Target, an N-acetyltransferase domain-containing protein from Bacillaceae: MKTEVRLLTDEDLKEAAIIYTNVFSARPWNEPWSINTAYARLYDISKTPGYIGIGYFHSENNKLTGFIVGNEEQWANYKAFYVNEICVLSSTQQTGIGTSLLSFLKELLIQKEVKEVYVSTERGQGKPERFFEKNGFATDESRILMAVNVD

Starting nanobody, numbered sequentially rather than by an antibody scheme: QVQLVETGGGLVQPGGSLRLSCTASGFSLFGGRVNWVRQAPGKGLEWLSGIRSRRSYKSYADSVKGRFTISRDNAKNTLYLQMNSLQPDDTAVYFCAREGGLDLDGDDDDPDYWGQGTQVTVSS

A model of the two together, with the target as the first chain:
Amino acid sequence: MKTEVRLLTDEDLKEAAIIYTNVFSARPWNEPWSINTAYARLYDISKTPGYIGIGYFHSENNKLTGFIVGNEEQWANYKAFYVNEICVLSSTQQTGIGTSLLSFLKELLIQKEVKEVYVSTERGQGKPERFFEKNGFATDESRILMAVNVD
Amino acid sequence: QVQLVETGGGLVQPGGSLRLSCTASGFSLFGGRVNWVRQAPGKGLEWLSGIRSRRSYKSYADSVKGRFTISRDNAKNTLYLQMNSLQPDDTAVYFCAREGGLDLDGDDDDPDYWGQGTQVTVSS
């Protein structure tokens, strides 16, 4: 079975929204996504300046099984890339999809002279943190994410 | 050693309130979705409420919506369930659980964790 990692097109966003809904509505996330709200999120990301979207496809049927979307950010003397979402239909029969997506992204960003990739993920000994660590990410202890409810 | 321990069950009159606690040791509750589940006598498991691992969204089964409130204290690694307006139909063993699953590469299969349960009895 051949696979292909390539840039997402606008036509791929509908399939990506279905995958996003299936993944994040299921365990362990159990978030109340609909296809419409998932599409709206991915569409908005796709319209962000510096957008790059990358998909993992089966070449045989062009079926999407994972994707990573984010945007470049200009800093004073370099560019960074923020990973907005990474989403994979994980299985023990199709291993390494997340790592393949990150590897393709890093190769592309090297060519674009982007110097840093960062992501916001859950703190602790959780699966997303461990995944990023094995792919070379390290926690930035000098920064935190802060939030307030808007009532 | 990995465990979840529920406390706070007991006997309460109809209309009363209880607060359940679930404390994890040996792992972080933050690493996945945490849930409250109950099993009434002679019945199957019923999912009640959960906190999602992203954005801290809370969800509730229709049977308890408006009466039960889930929360967590990250510093104490503890999950709570505030149960108000309890009725005899709420009589059950209450469990907390943390769901596992596969990572983005499909090779880090994190197990589910369950507590032993705490009895709640609603009776006159």
């Amino acid at each position: 079975m051949k696979t292909e990692v390539r840039l997402l097109t606008d036509e791929d966003l509908k399939e990506a929204a279905i995958i996003y809904t299936n993944v994040f509505s299921a365990r362990p996330w159990n978030e109340p996504w609909s296809i419409n709200t998932a599409y709206a999120r991915l569409y908005d990301i796709s319209k962000t300046p510096g957008y790059i979207g990358i998909g993992y496809f089966h070449s045989e049927n062009n079926k999407l099984t994972g994707f990573i979307v984010g945007n470049e950010e200009q800093w004073a003397n370099y560019k960074a890339f923020y990973v907005n979402e990474i989403c994979v239909l994980s299985s023990t029969q199709q291993t390494g999809i997340g790592t393949s997506l990150l590897s393709f992204l890093k190769e592309l960003l090297i060519q674009k002279e982007v110097k840093e990739v960062y992501v916001s993920t859950e703190r602790g000994q959780g699966k997303p943190e461990r995944f990023f660590e094995k792919n070379g990410f390290a926690t930035d202890e000098s920064r935190i994410l802060m939030a307030v409810n808007v009532d | 050693q990995v465990q979840l321990v529920e406390t706070g069950g007991g006997l309460v009159q109809p209309g009363g309130s209880l607060r359940l606690s679930c404390t994890a040791s040996g792992f972080s509750l933050f690493g996945g979705r945490v849930n409250w589940v109950r099993q009434a006598p002679g019945k199957g498991l019923e999912w009640l409420s959960g906190i999602r691992s992203r954005r801290s969204y809370k969800s509730y089964a229709d049977s308890v919506k408006g009466r039960f409130t889930i929360s967590r204290d990250n510093a104490k690694n503890t999950l709570y369930l505030q149960m108000n307006s309890l009725q005899p139909d709420d009589t059950a063993v209450y469990f907390c659980a943390r769901e596992g699953g596969l990572d983005l590469d499909g090779d880090d299969d994190d197990p589910d964790y369950w507590g032993q349960g705490t009895q709640v009895t609603v009776s006159s």

Every structure and outcome here was predicted by a model, and nothing was measured in the lab.

## Step 1: positions 28, 99 and 102

The starting nanobody, as the first working design, received p.Ser28Phe/p.Glu99Asp/p.Leu102Lys. In CDR1, its first binding loop, Ser28 had grazed target Gln125. In CDR3, Glu99 had rested against target Arg27 and Pro28, and Leu102 against target Ser90, Ser91 and Thr92.

Predicted affinity decreased. The model could not place the variant reliably, leaving the cause unknown.

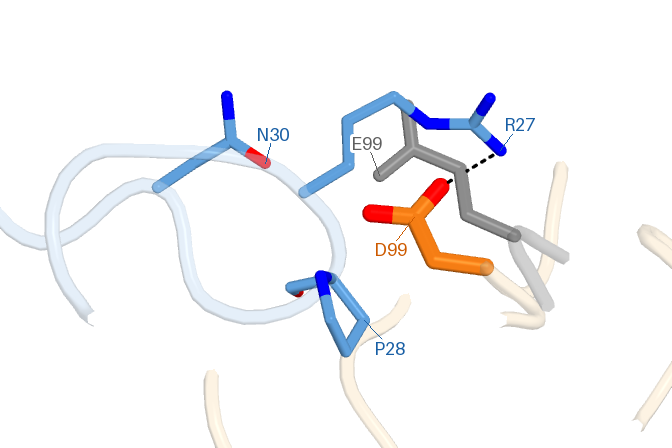
The p.Glu99Asp substitution near target Arg27, Pro28 and Asn30, with the old side chain gray, the new one orange and target residues blue. Here and below, any dashes link polar atoms that lie close in one sampled model; the text follows the consensus of the predictions, so the two can differ.

## Step 2: positions 30, 105 and 112

Next came p.Phe30Trp/p.Asp105Lys/p.Asp112Thr. Binder Phe30 had brushed target Glu122 and Arg123, and binder Asp112 had formed a salt bridge with target Arg27. Asp105 in CDR3 had hydrogen-bonded along the target backbone from Gly96 to Thr99 and paired with target Lys134.

Computed binding went down, and no dependable pose emerged. Backbone amides at the start of a helix welcome a carboxylate, so lysine at 105 plausibly fitted poorly, although it was not tested alone.

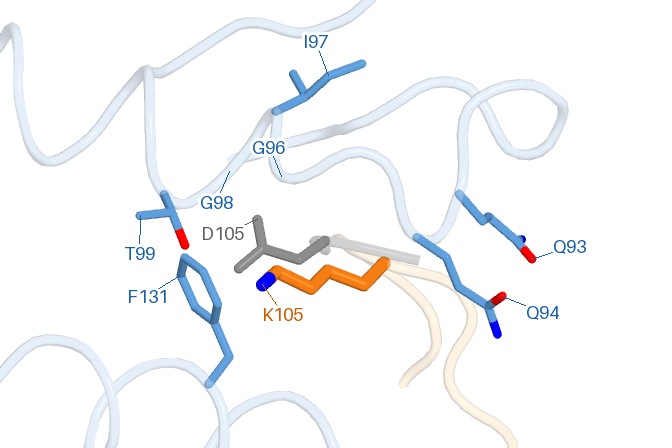
The p.Asp105Lys substitution beside target Gly96 to Thr99 and Phe131.

## Step 3: positions 33, 101 and 102

Before p.Arg33His/p.Gly101Lys/p.Leu102Phe, Arg33 in CDR1 had touched target Pro28 and Asn30. Binder Gly101 had skimmed target Lys127, and binder Leu102 had lain along target Ser90 to Thr92.

The variant was predicted to bind more weakly. Its placement was too uncertain to explain why.

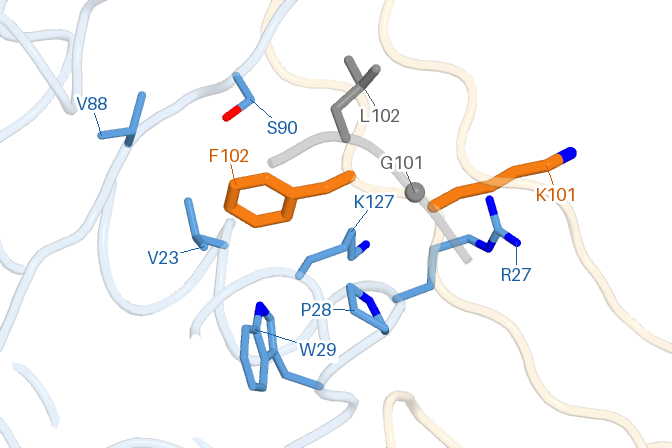
The p.Gly101Lys/p.Leu102Phe substitutions laid onto the earlier pose, near target Val23, Trp29, Ser90 and Lys127.

## Step 4: positions 52, 103 and 105

This step combined p.Arg52Lys/p.Asp103Tyr/p.Asp105Ser. Arg52 in CDR2 had leaned on target Trp29. Both binder aspartates had paired with target Lys134, with Asp103 also bonding to target Ser90 and Asp105 to target Gly96 through Thr99.

Predicted affinity decreased sharply, with no trustworthy pose. Losing both carboxylates was a likely cause, since serine could supply neither the charge nor the reach of binder Asp105.

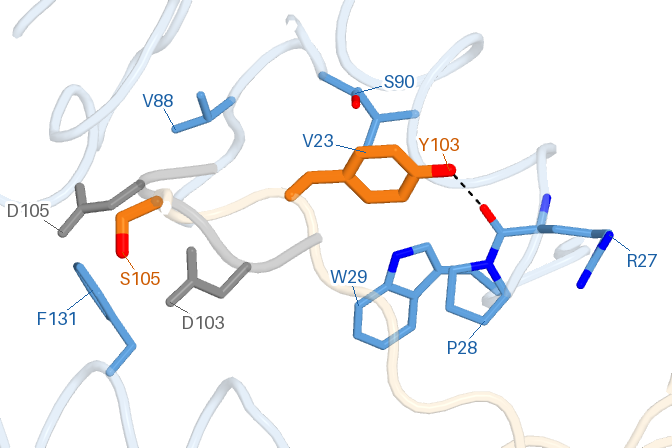
The p.Asp103Tyr/p.Asp105Ser substitutions with target Trp29, Val88, Ser90 and Phe131.

## Step 5: positions 33, 54 and 104

The substitutions p.Arg33Asn/p.Arg54Met/p.Leu104Met spanned all three loops. Binder Arg33 had touched target Pro28 and Asn30. Binder Arg54 had engaged target Tyr20, Phe24 and Trp29 and formed salt bridges with Glu31 and Glu85. Binder Leu104 had nestled among target Ile86, Val88 and Phe131.

Computed binding held about level. Binder Asn33 met target Trp29, Met54 moved to target Ser120 through Glu122, and Met104 kept leucine's hydrophobic partners. A new salt bridge from binder Arg52 to target Glu31 may have offset those lost.

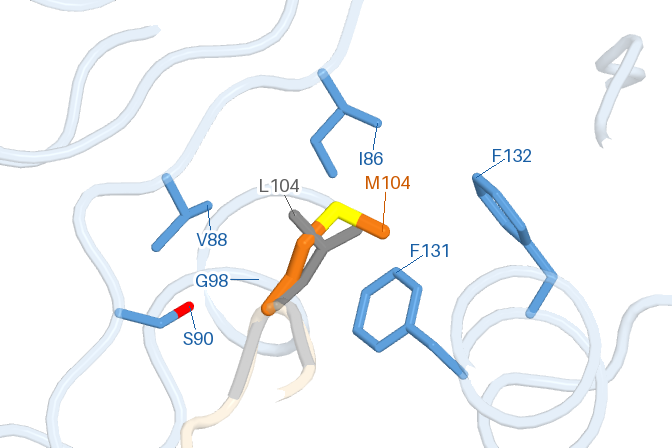
The p.Leu104Met substitution among target Ile86, Val88 and Phe131.

## Step 6: positions 102 and 112

With p.Leu102Val/p.Asp112Glu, the binder residue beside target Ser90 to Thr92 was shortened, and the one paired with target Arg27 was lengthened.

By the model, this variant was less likely to bind. Both changes preserved side-chain character, so shape may have mattered, but there was no reliable pose to check.

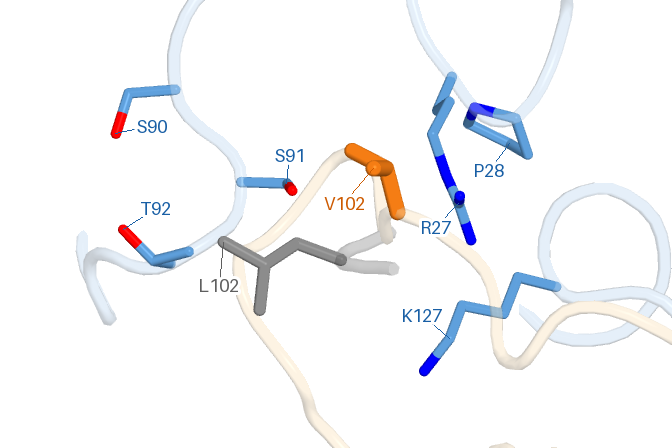
The p.Leu102Val substitution near target Ser90, Ser91 and Thr92.

## Step 7: positions 52, 53 and 104

Before p.Arg52Gln/p.Ser53Asp/p.Leu104Tyr, binder Arg52 had contacted target Trp29, Ser53 had just reached target Glu122, and Leu104 had occupied the target's Ile86, Val88 and Phe131 pocket.

Predicted affinity was essentially unchanged. Binder Gln52 met target Asn30, while Asp53 stayed marginal. Binder Tyr104 kept the pocket contacts and a backbone hydrogen bond to target Gly98, and added target Pro128. The pocket apparently had room for a ring.

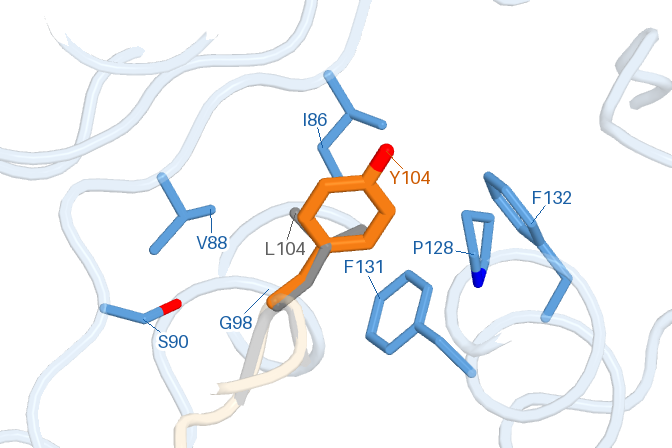
The p.Leu104Tyr substitution among target Ile86, Val88, Pro128 and Phe131.

## Step 8: positions 53, 102 and 104

In p.Ser53Met/p.Leu102Tyr/p.Leu104Tyr, the binder gave up the serine near target Glu122, the leucine along target Ser90 to Thr92, and the pocket leucine.

The variant was predicted to bind about as tightly. Met53 settled against target Glu122, and Tyr104 stayed in the pocket. Binder Tyr102 reached target Val23 and Trp29 and hydrogen-bonded to the Val88 backbone. Loss of the salt bridge from binder Asp103 to target Lys134 perhaps cancelled these gains.

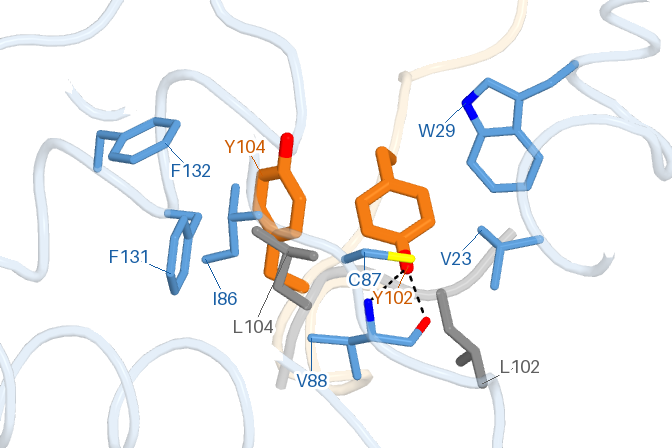
The p.Leu102Tyr/p.Leu104Tyr substitutions with target Val23, Trp29, Val88 and Phe131.

## Step 9: positions 52, 54 and 102

The set p.Arg52Tyr/p.Arg54Ser/p.Leu102Tyr replaced both arginines on target Trp29, including the partner of target Glu31 and Glu85, and the leucine beside target Ser90.

Computed binding barely moved, although the pose shifted. Binder Tyr52 bonded to the backbone of target Pro28 and Trp29, Tyr102 again bonded to target Val88, and Ser54 found no stable partner. The tyrosines may have compensated for the missing arginine contacts.

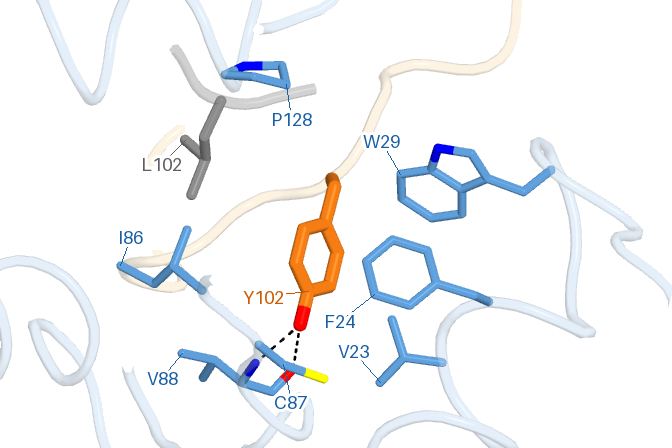
The p.Leu102Tyr substitution near target Val23, Trp29 and Val88, with the old binder laid onto the new pose.

## Step 10: positions 53 and 104

The pair p.Ser53Asn/p.Leu104Val altered the binder's light contact with target Glu122 and its contact with target Ile86, Val88 and Phe131.

Predicted affinity decreased, and the pose was uncertain. Since methionine and tyrosine had been tolerated at 104, valine may have been too short for the pocket.

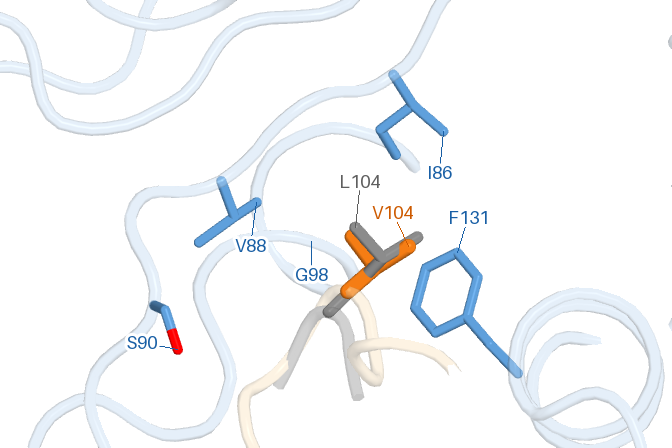
The p.Leu104Val substitution with target Ile86, Val88 and Phe131.

## Step 11: positions 52 and 102

Still on the starting sequence, p.Arg52Ser/p.Leu102Tyr changed the residues touching target Trp29 and target Ser90 to Thr92, respectively.

The model found binding about equally likely. Binder Ser52 stayed against target Trp29, and Tyr102 bonded to target Val88. As in both earlier Tyr102 variants, binder Asp103 lost its salt bridge to target Lys134, suggesting an even trade.

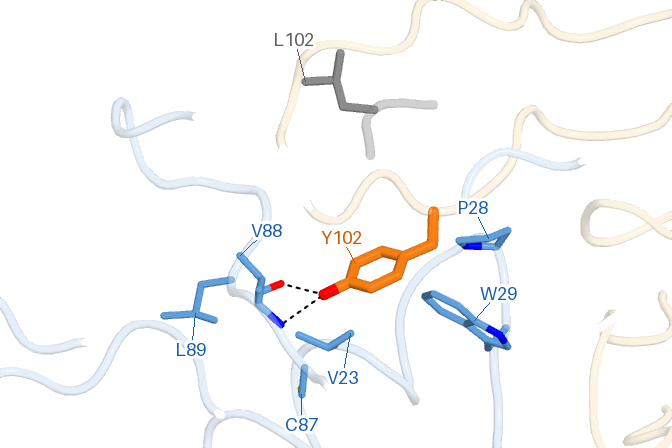
The p.Leu102Tyr substitution near target Val23, Pro28, Trp29 and Val88, with the old binder laid onto the new pose.

## Step 12: positions 52 and 100

Before p.Arg52Asn/p.Gly100Ser, binder Arg52 had rested on target Trp29, and Gly100 in CDR3 had hardly reached target Lys127.

Computed binding went up, and this became the working design. Binder Asn52 hydrogen-bonded to target Glu31, and binder Ser100 and Asp103 pressed against target Lys127, though binder Glu99 lost its packing against target Arg27. Either new polar side chain could have been responsible.

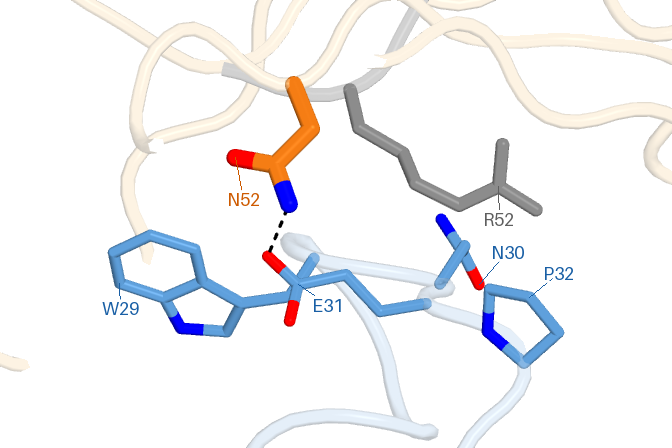
The p.Arg52Asn substitution beside target Trp29 to Pro32.

## Step 13: positions 33 and 106

The new working design received p.Arg33Pro/p.Gly106Lys. Its Arg33 had lain against target Pro28 and Trp29, while Gly106 in CDR3 had lacked a consistent partner.

The variant was predicted to bind much more tightly and was carried forward. Binder Pro33 kept both contacts, and Lys106 bonded to the backbone of target Ser90 and touched target Thr95. Binder Arg54 and Tyr57 also gained packing against target Glu31. Lysine may have added an anchor while proline stiffened CDR1, but their effects were not separated.

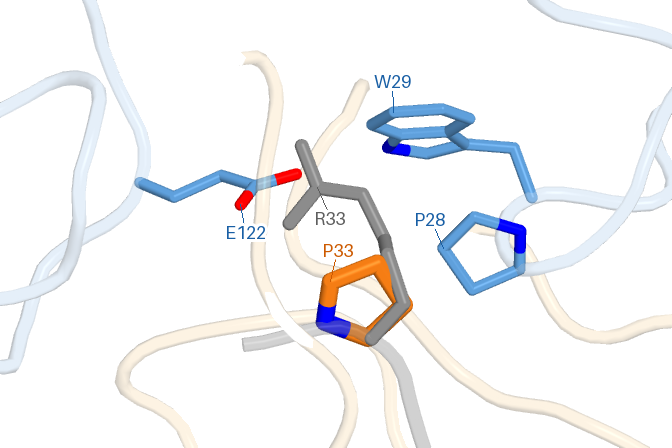
The p.Arg33Pro substitution with target Pro28, Trp29 and Glu122.

## Step 14: positions 57 and 102

Next was p.Tyr57Glu/p.Leu102Val. Tyr57 in CDR2 had covered target Glu31 and Pro32, and binder Leu102 by then lay against target Trp29.

Computed binding went down. Val102 still touched target Trp29, but Glu57 made no lasting contact, perhaps repelled by target Glu31. Valine had also featured in the decrease at step 6, so either substitution could have contributed.

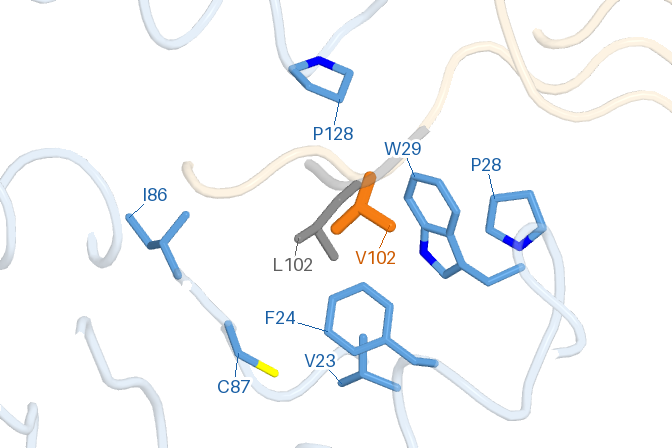
The p.Leu102Val substitution near target Val23, Phe24 and Trp29.

## Step 15: positions 33 and 99

Before p.Pro33Phe/p.Glu99Asp, binder Pro33 had contacted target Pro28 and Trp29. Binder Glu99 had touched target Pro28 and formed a salt bridge with Arg27.

Predicted affinity decreased steeply, and the pose shifted. Phe33 kept proline's partners and added target Glu122, while Asp99 lost target Arg27. The shorter acid probably could not reach, and the bulky ring may have displaced the binder.

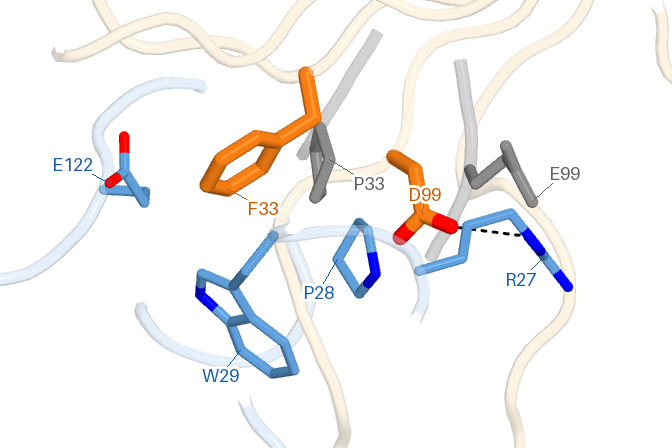
The p.Pro33Phe/p.Glu99Asp substitutions with target Arg27, Pro28, Trp29 and Glu122.

## Step 16: positions 33, 53 and 104

The working design from step 13 received p.Pro33Asn/p.Ser53Ala/p.Leu104Tyr. Its Pro33 had touched target Pro28 and Trp29, Ser53 had met target Glu122, and Leu104 had sat among target Ile86, Cys87, Val88 and Phe131.

Predicted affinity increased, and all three were kept. Binder Asn33 hydrogen-bonded to target Glu122, Ala53 retained serine's contact, and Tyr104 reached target Pro128. The new bond and fuller pocket may have helped, but Asn33 and Tyr104 had each appeared in neutral variants, so any benefit probably depended on the surrounding sequence.

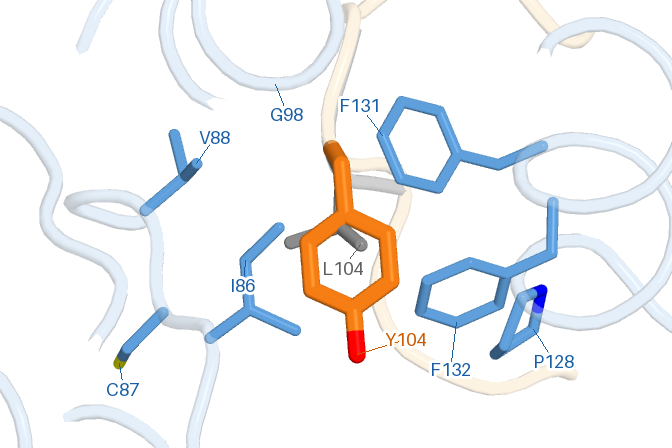
The p.Leu104Tyr substitution among target Ile86, Val88, Gly98, Pro128 and Phe131.

## What the predictions favored

The best design came from step 16 and was predicted to bind far more tightly than the start. It carried p.Arg33Asn/p.Arg52Asn/p.Ser53Ala/p.Gly100Ser/p.Leu104Tyr/p.Gly106Lys, and its interface was modelled with confidence.

Final sequence: QVQLVETGGGLVQPGGSLRLSCTASGFSLFGGNVNWVRQAPGKGLEWLSGINARRSYKSYADSVKGRFTISRDNAKNTLYLQMNSLQPDDTAVYFCARESGLDYDKDDDDPDYWGQGTQVTVSS

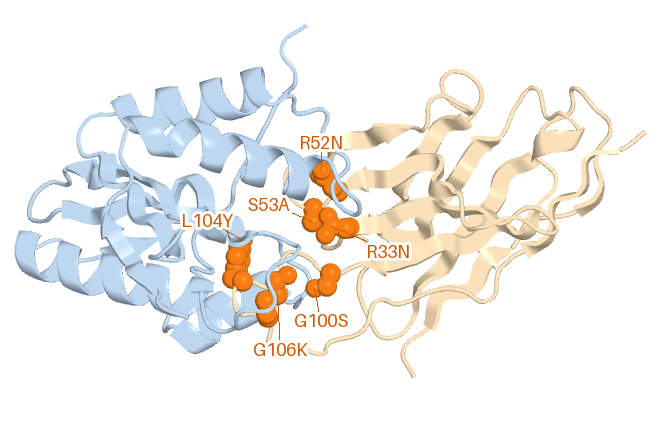
The whole final complex, with the target pale blue, the binder pale orange and side chains that differ from the start as orange spheres.

CDR3 carried much of the interface. The predictions favored aspartate at binder position 105, facing target Gly96 to Thr99 and Lys134, and a large, mostly hydrophobic side chain at 104 for the target's Ile86, Val88 and Phe131 pocket. Around these, they favored binder Glu99 against target Arg27, Ser100 against target Lys127, leucine or tyrosine at 102 near target Trp29, and Lys106 reaching target Ser90. Binder Asp107, Asp108 and Asp110, never varied, complemented target Lys134 and Arg130.

In the other loops, the predictions favored asparagine or proline at binder position 33, asparagine at 52 and tyrosine at 57, all lining the target loop from Pro28 to Pro32. Binder Arg54 paired with target Glu31 and Glu85, though it could be replaced in some combinations.

The choices to avoid, each seen only alongside other substitutions, were removing the binder's acid at 105, shortening Glu99, and placing valine at 102 or 104, lysine or phenylalanine at 102, an aromatic ring at 33, or an acid at 57.